# A nanobody against methionine–tRNA ligase

Target, methionine–tRNA ligase (possibly one domain of it): MMDNITFEDFQKMDLRVAEIISCEDVEGADKLYKLTIDVGEVRTIVAGIKQFYKKEALVGKKIVVVANLEPRKIRGIMSHGMLLAASNDSHTSVVLLTLDKDIASGSRIS

Starting nanobody: DVQLQASGGGSVQAGGSLRLSCVASQNISRFEPAGWYRQVPGSQRERVALIYKEITRYAGSVEGRFTISRDNAKNSIYLQMNNLKPEDSAVYYCRAGLQGGYWGQGTQVTVSS

Predicted starting complex, target first:
């Protein structure tokens, strides 16, 4: 069970629309993709969605990203942000959050 | 470090064209992605164009009028600006590289009605 947060705490997250512009395998990692995303600027993120999505289904897709997450090194790759996805408790189903209608990459989400 | 030199700005009447150039001090092919941004005084820089490999993206306000291109042999990024409007007046900056990358110096574009 998680505590309530303030609206001010929620506003600390820089949530943005991003477009996946390329998708690469990560050497030796069967669960990870290296994604190049356009979030108003172009970045690399590492995401554990390989078992749920083929590359072809990802390129061009608009997703939701936390753009101000502290960078993390994952399998030798610096990841600059984190995509949001819904999953069931067993993690046998992982579904990306996307936009219902088209909007510019880098748009704020609140 | 890497230096980006933007040029090609100037004054032009509405409906005119300009071509901006951005030359890198090192091999630009190592600095994917690349883009053009513009800024009017008192505003934040806004992206007008992006190029990454074969992929291009444009701000809605310039789509169909501006074309970004890249020539790795000449170590350059270009912005062809056609059918210019007074609202396109701004200082234009090139940018190259991931996660913030490097910025060029600005070049002024002024479009008169």

The site comprised target strand residues Glu19, Ile21, Ser22, Glu24, Thr36, Asp38, Val42, Arg43 and Thr44, with loop residues Gly40, Glu41, His80 and Ser105. All structures and binding effects here were predicted by computer, not measured in a laboratory. Numbering runs sequentially along each chain, with no antibody scheme.

At the start, the binder's Pro33 (CDR1), Leu50 (CDR2) and Leu98 (CDR3) surrounded target Val42, and Gln99 hydrogen bonded to it backbone to backbone. Binder Tyr52 and Ile55 covered target Ile21. The binder's Arg47, Arg57 and Arg95 formed salt bridges with target Asp38, Glu19 and Glu41, respectively, while its framework Tyr37 hydrogen bonded to the backbone of target Gly40.

## CDR3 and the surroundings of target Val42

The L98P mutant, set against the starting design, was a weaker predicted binder. Leu98 had rested against target Val42 and Arg43, whereas the mutant could not be placed with confidence. Proline is shorter and constrains the backbone, so it may have cost both nonpolar contact and the loop's shape.

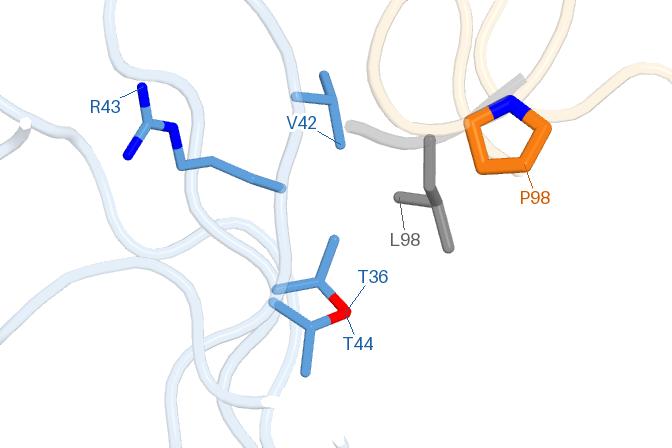
L98P near target Thr36, Val42, Arg43 and Thr44, with the old side chain gray, the new one orange and target residues blue. Dashes in these pictures mark polar contacts in a single prediction; the text goes by what most predictions agree on, which may be fewer bonds.

With Y52W, L98F and G100N made together, the starting design remained the better predicted binder. Tyr52 had lain on target Ile21 and Thr36, and Gly100 had only grazed target Glu41. All three replacements were larger, so crowding was plausible, but no reliable pose emerged to show it.

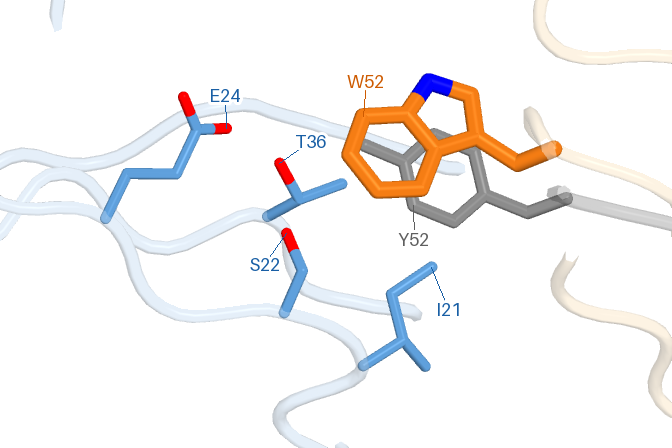
Y52W near target Ile21, Ser22, Glu24 and Thr36.

The predicted effect of L98V with G100Y was unfavorable, and the binding geometry was uncertain. Valine has less reach than leucine toward target Val42 and Arg43, while tyrosine removed glycine's flexibility from CDR3. Either could have mattered.

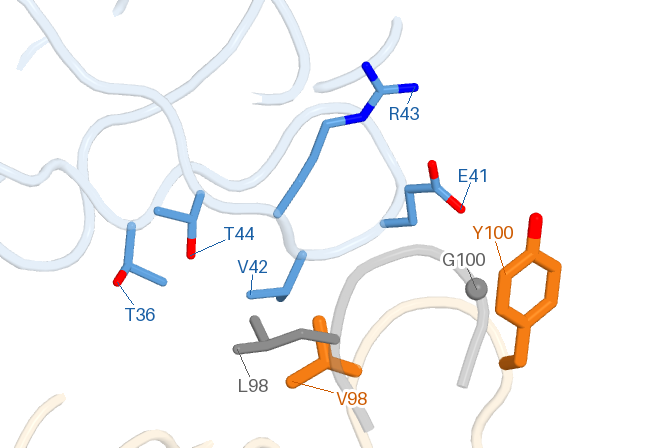
L98V and G100Y near target Thr36, Glu41, Val42, Arg43 and Thr44.

With P33R, Y52M and R95A, computed binding came out weaker than for the starting design. No dependable pose was found. The changes put a charge where proline had met target Val42, removed the ring over Ile21 and Thr36, and deleted the partner of Glu41, so no single cause could be assigned.

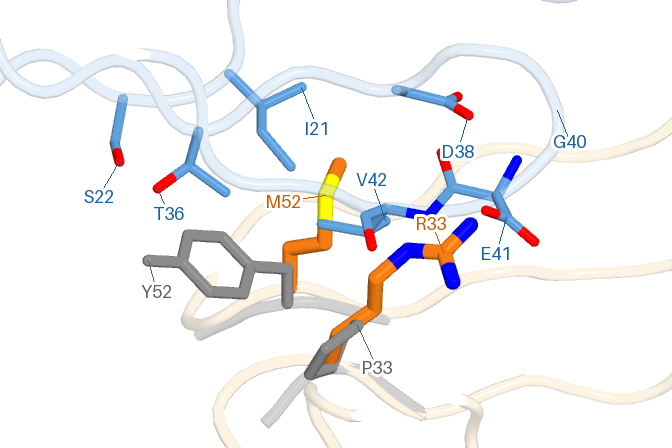
Y52M and P33R, laid onto the earlier design's pose, near target Ile21, Ser22, Thr36, Asp38, Gly40, Glu41 and Val42.

L50Y with Q99N appeared inconsequential for predicted binding. Tyr50 kept leucine's contact with target Val42 and also reached Asp38, touching it and forming a hydrogen bond. Asn99 retained glutamine's backbone bond to Val42 and its packing against Arg43 and His80, and added a hydrogen bond to the Thr44 backbone. Binder Ile55, however, lost touch with target Ile21, perhaps offsetting these gains. Neither change was kept.

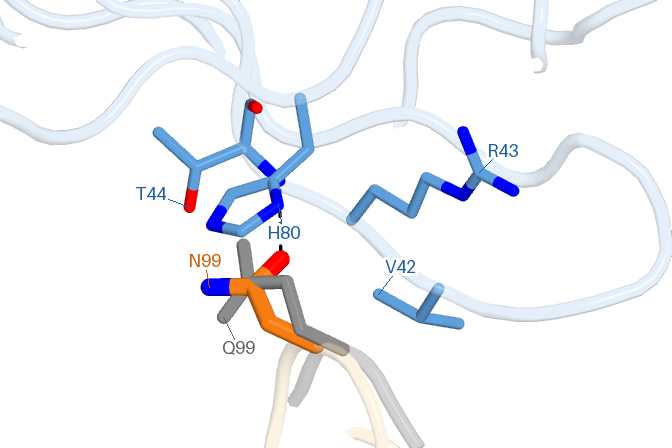
Q99N near target Val42, Arg43, Thr44 and His80.

## CDR2 and the target's acidic residues

The Y52R mutant looked like a worse binder in the prediction than the starting design, still the best design so far. Tyrosine had offered a flat ring to target Ile21 and the methyl-bearing Thr36. A flexible, charged arginine probably suited that patch poorly despite the acidic residues nearby, although its pose was unresolved.

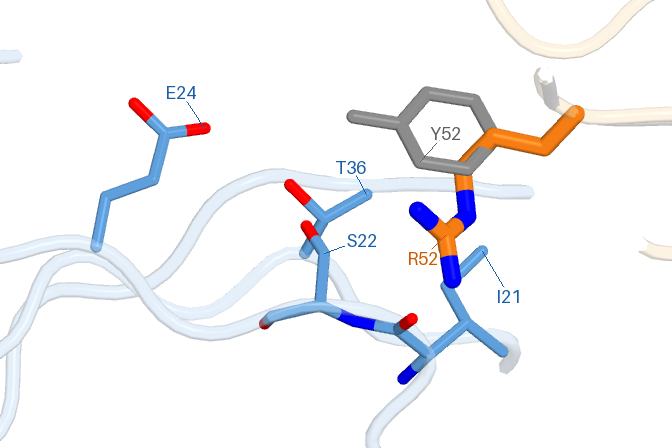
Y52R, laid onto the earlier design's pose, near target Ile21, Ser22, Glu24 and Thr36.

The mutant carrying K53H and R95S was a weaker predicted binder than the best design so far, and its placement was unreliable. Lys53 had only brushed target Glu24, whereas Arg95 had formed a salt bridge with Glu41 that serine could not replace. That loss was a plausible cause, though it was not isolated.

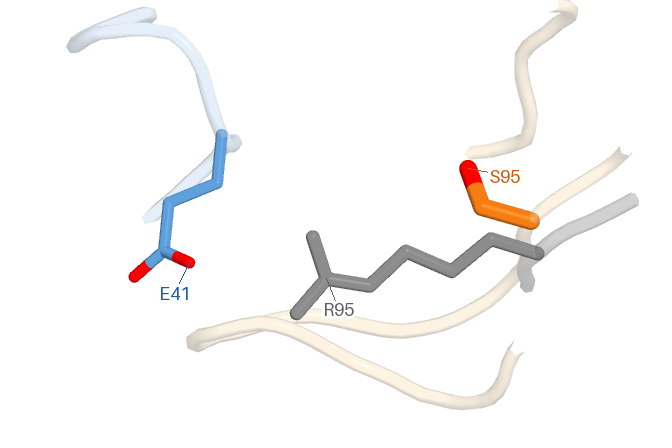
R95S near target Glu41.

Against R57Y with R95G, the best design so far was expected to remain the better binder. These changes removed the positive partners of target Glu19 and Glu41, and left no trustworthy pose. Every mutant lacking Arg95 had fared worse, which suggested that its charge mattered, but each had carried other changes too.

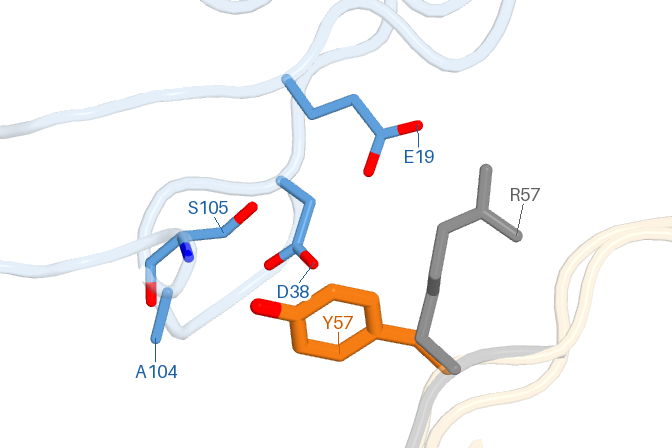
R57Y, laid onto the earlier design's pose, near target Glu19, Asp38, Ala104 and Ser105.

The computed effect of I55L on binding was favorable, and this mutant became the best design so far. Leucine lay against target Ile21 as isoleucine had, and framework Arg47 newly touched target Gly40. Moving the side chain's branch outward may have let the binder settle more closely, but the contacts explained little of the gain.

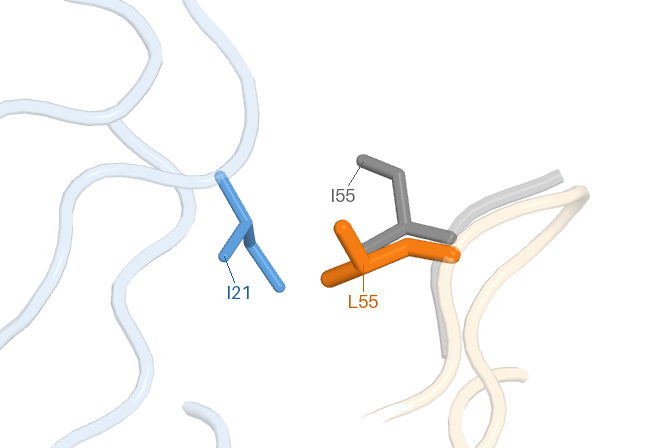
I55L near target Ile21.

With Y52F and K53R, predicted binding came out about equal to that of the best design so far. Phe52 preserved the ring's contact with target Ile21 and Thr36 and also touched Ser22. Arg53 formed a salt bridge with target Glu24, where lysine had held no steady contact. The added contacts brought no net benefit, and the pair was set aside.

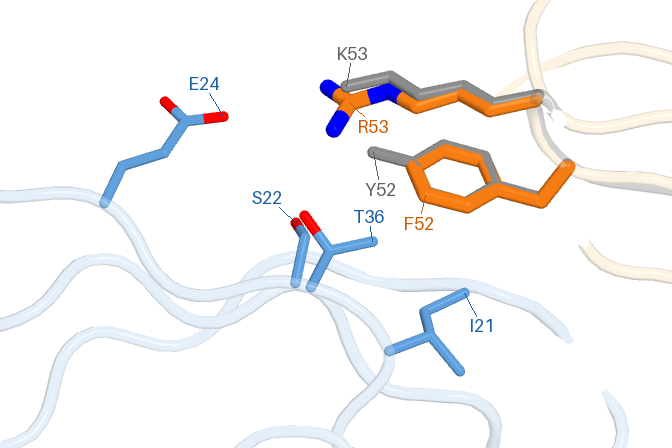
Y52F and K53R near target Ile21, Ser22, Glu24 and Thr36.

Y52F with R57W appeared strongly detrimental to modelled binding, and no convincing pose was obtained. Phe52 had been tolerated in the previous mutant, so suspicion fell on Trp57, a bulky, neutral residue unable to replace arginine's salt bridge with target Glu19.

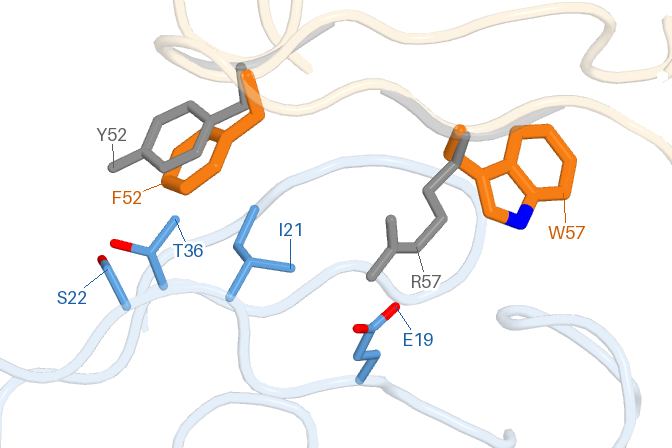
Y52F and R57W, laid onto the earlier design's pose, near target Glu19, Ile21, Ser22 and Thr36.

The mutant combining K53R, R57K and Q99D looked like a better binder in the prediction, and it became the best design so far. Arg53 again paired with target Glu24. Lys57 kept the bridge to Glu19, added one to Asp38 and hydrogen bonded to Ser105, its compact charged tip apparently fitting among them.

In CDR3, Gln99 had by then been bonding to the backbones of both target Val42 and Thr44. Asp99 kept those bonds and the contact with His80, gave up packing against Arg43, and added a hydrogen bond to the Thr44 side chain, whose hydroxyl is a natural partner for a carboxylate. All three changes went forward, and none could be credited alone.

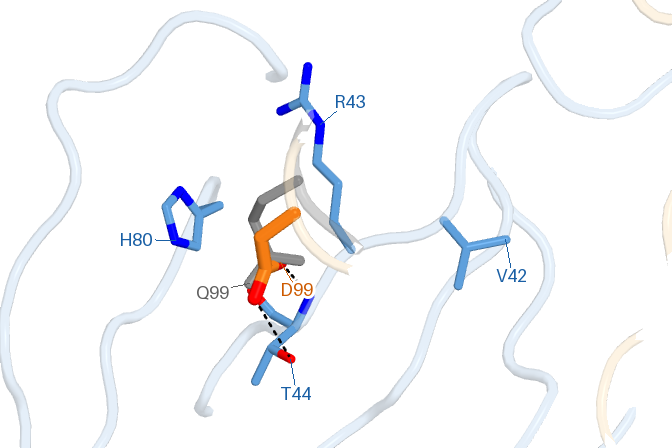
Q99D near target Val42, Arg43, Thr44 and His80.

## The patches at target Ile21 and Val42 to Thr44

The Y52F mutant, set against the best design so far, was an equivalent predicted binder. In this background Tyr52 had hydrogen bonded to target Ser22. Phenylalanine touched Ser22 instead and still covered Ile21 and Thr36, suggesting that the ring mattered more than the hydroxyl. Tyr52 stayed in place.

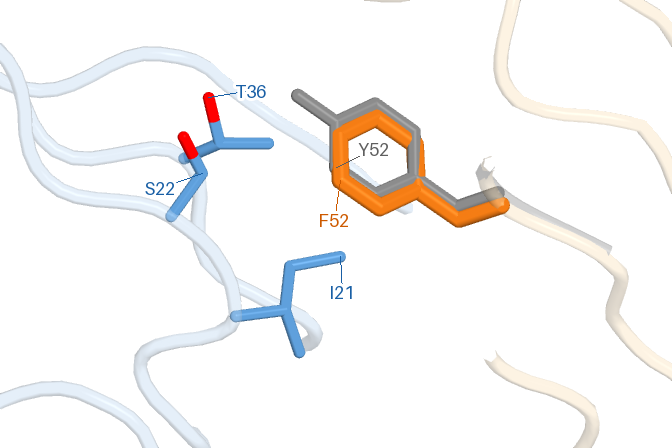
Y52F near target Ile21, Ser22 and Thr36.

Against D99W, the best design so far was predicted to be by far the better binder. Tryptophan kept the backbone bond to target Val42 and lay against Arg43 and His80, but lost the hydrogen bonds to Thr44. Its broad ring system apparently made a poor substitute for a small polar group.

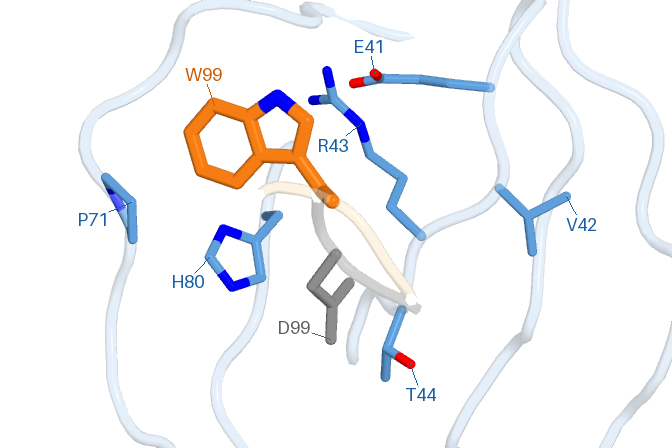
D99W near target Glu41, Val42, Arg43, Thr44, Pro71 and His80.

The predicted effect of P33A with Y52F was favorable, and both changes entered the best design so far. Ala33 touched target Val42 as proline had, and Phe52 again exchanged the Ser22 hydrogen bond for packing. Binder Arg53 now hydrogen bonded to Ser22, and Asp99 gained contact with target Arg43 as Leu98 lost it. Since Y52F alone had been neutral, P33A probably made the difference, by itself or in concert with Phe52. Alanine may have relaxed the CDR1 backbone, though the contacts did not establish this.

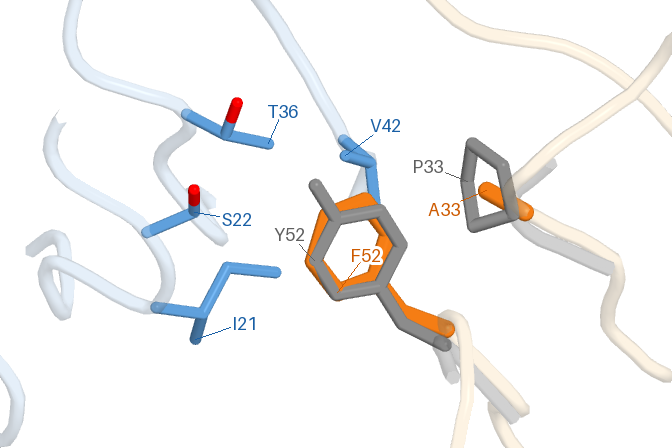
Y52F and P33A near target Ile21, Ser22, Thr36 and Val42.

With D99Y, computed binding came out weaker than for the best design so far. Tyrosine kept the Val42 backbone bond and rested against target Glu41, Arg43 and His80, while binder Arg47 gained a hydrogen bond to the Gly40 backbone. As with tryptophan, though, the bonds to target Thr44 disappeared, and the new contacts seemingly could not compensate.

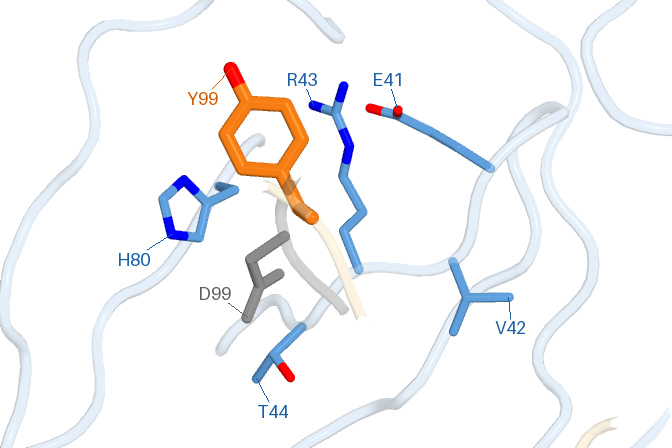
D99Y near target Glu41, Val42, Arg43, Thr44 and His80.

A33V, L50S and D99G together appeared severely detrimental to predicted binding, and the pose could not be settled. Beside target Val42, valine added bulk while serine removed a nonpolar partner. Glycine offered no side chain to Thr44, Arg43 or His80. Their separate effects remained unknown.

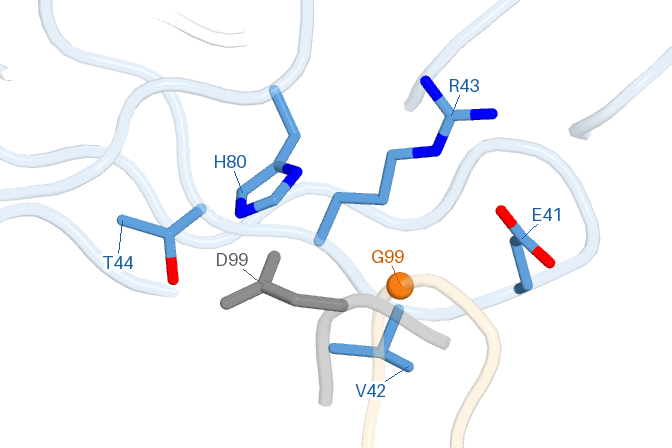
D99G, laid onto the earlier design's pose, near target Glu41, Val42, Arg43, Thr44 and His80.

## The assembled interface

The best design overall carried P33A, Y52F, K53R, I55L, R57K and Q99D. It was predicted to bind far better than the starting nanobody, with moderate confidence in its modelled interface.

Final nanobody: DVQLQASGGGSVQAGGSLRLSCVASQNISRFEAAGWYRQVPGSQRERVALIFRELTKYAGSVEGRFTISRDNAKNSIYLQMNNLKPEDSAVYYCRAGLDGGYWGQGTQVTVSS

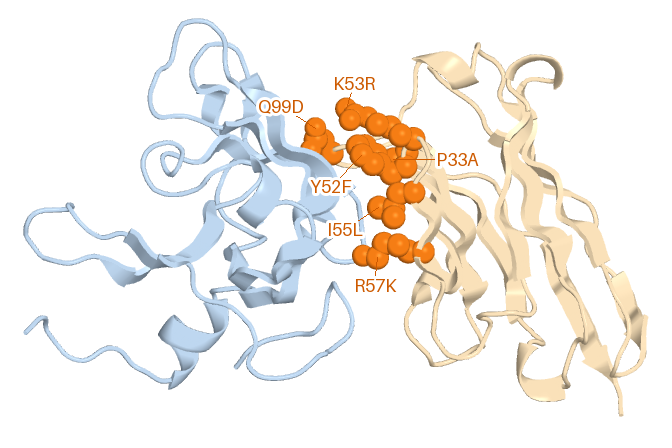
The whole final complex, with the target pale blue, the binder pale orange and side chains that differ from the start as orange spheres.

## What this target wants from a binder

The predictions favored nonpolar cover for two target patches. Val42 was served by binder Ala33, Leu50 and Leu98. Ile21 was served by Leu55 and by phenylalanine or tyrosine at position 52, whose ring also covered Thr36.

Around these patches, they favored positive side chains facing the target's acids: Arg47 at Asp38, Arg53 at Glu24, Lys57 between Glu19 and Asp38, and Arg95 at Glu41. Binder Tyr37 retained its bond to the Gly40 backbone but was never varied. At position 99, the preferred residue was small and polar, with aspartate bonding to target Thr44 while its backbone paired with Val42.

The clearest things to avoid, each predicted to weaken binding on its own, were proline at binder position 98, arginine at 52, and tryptophan or tyrosine at 99. Aromatic residues at 57 and the loss of Arg95 were also disfavored, though only in combination with other changes.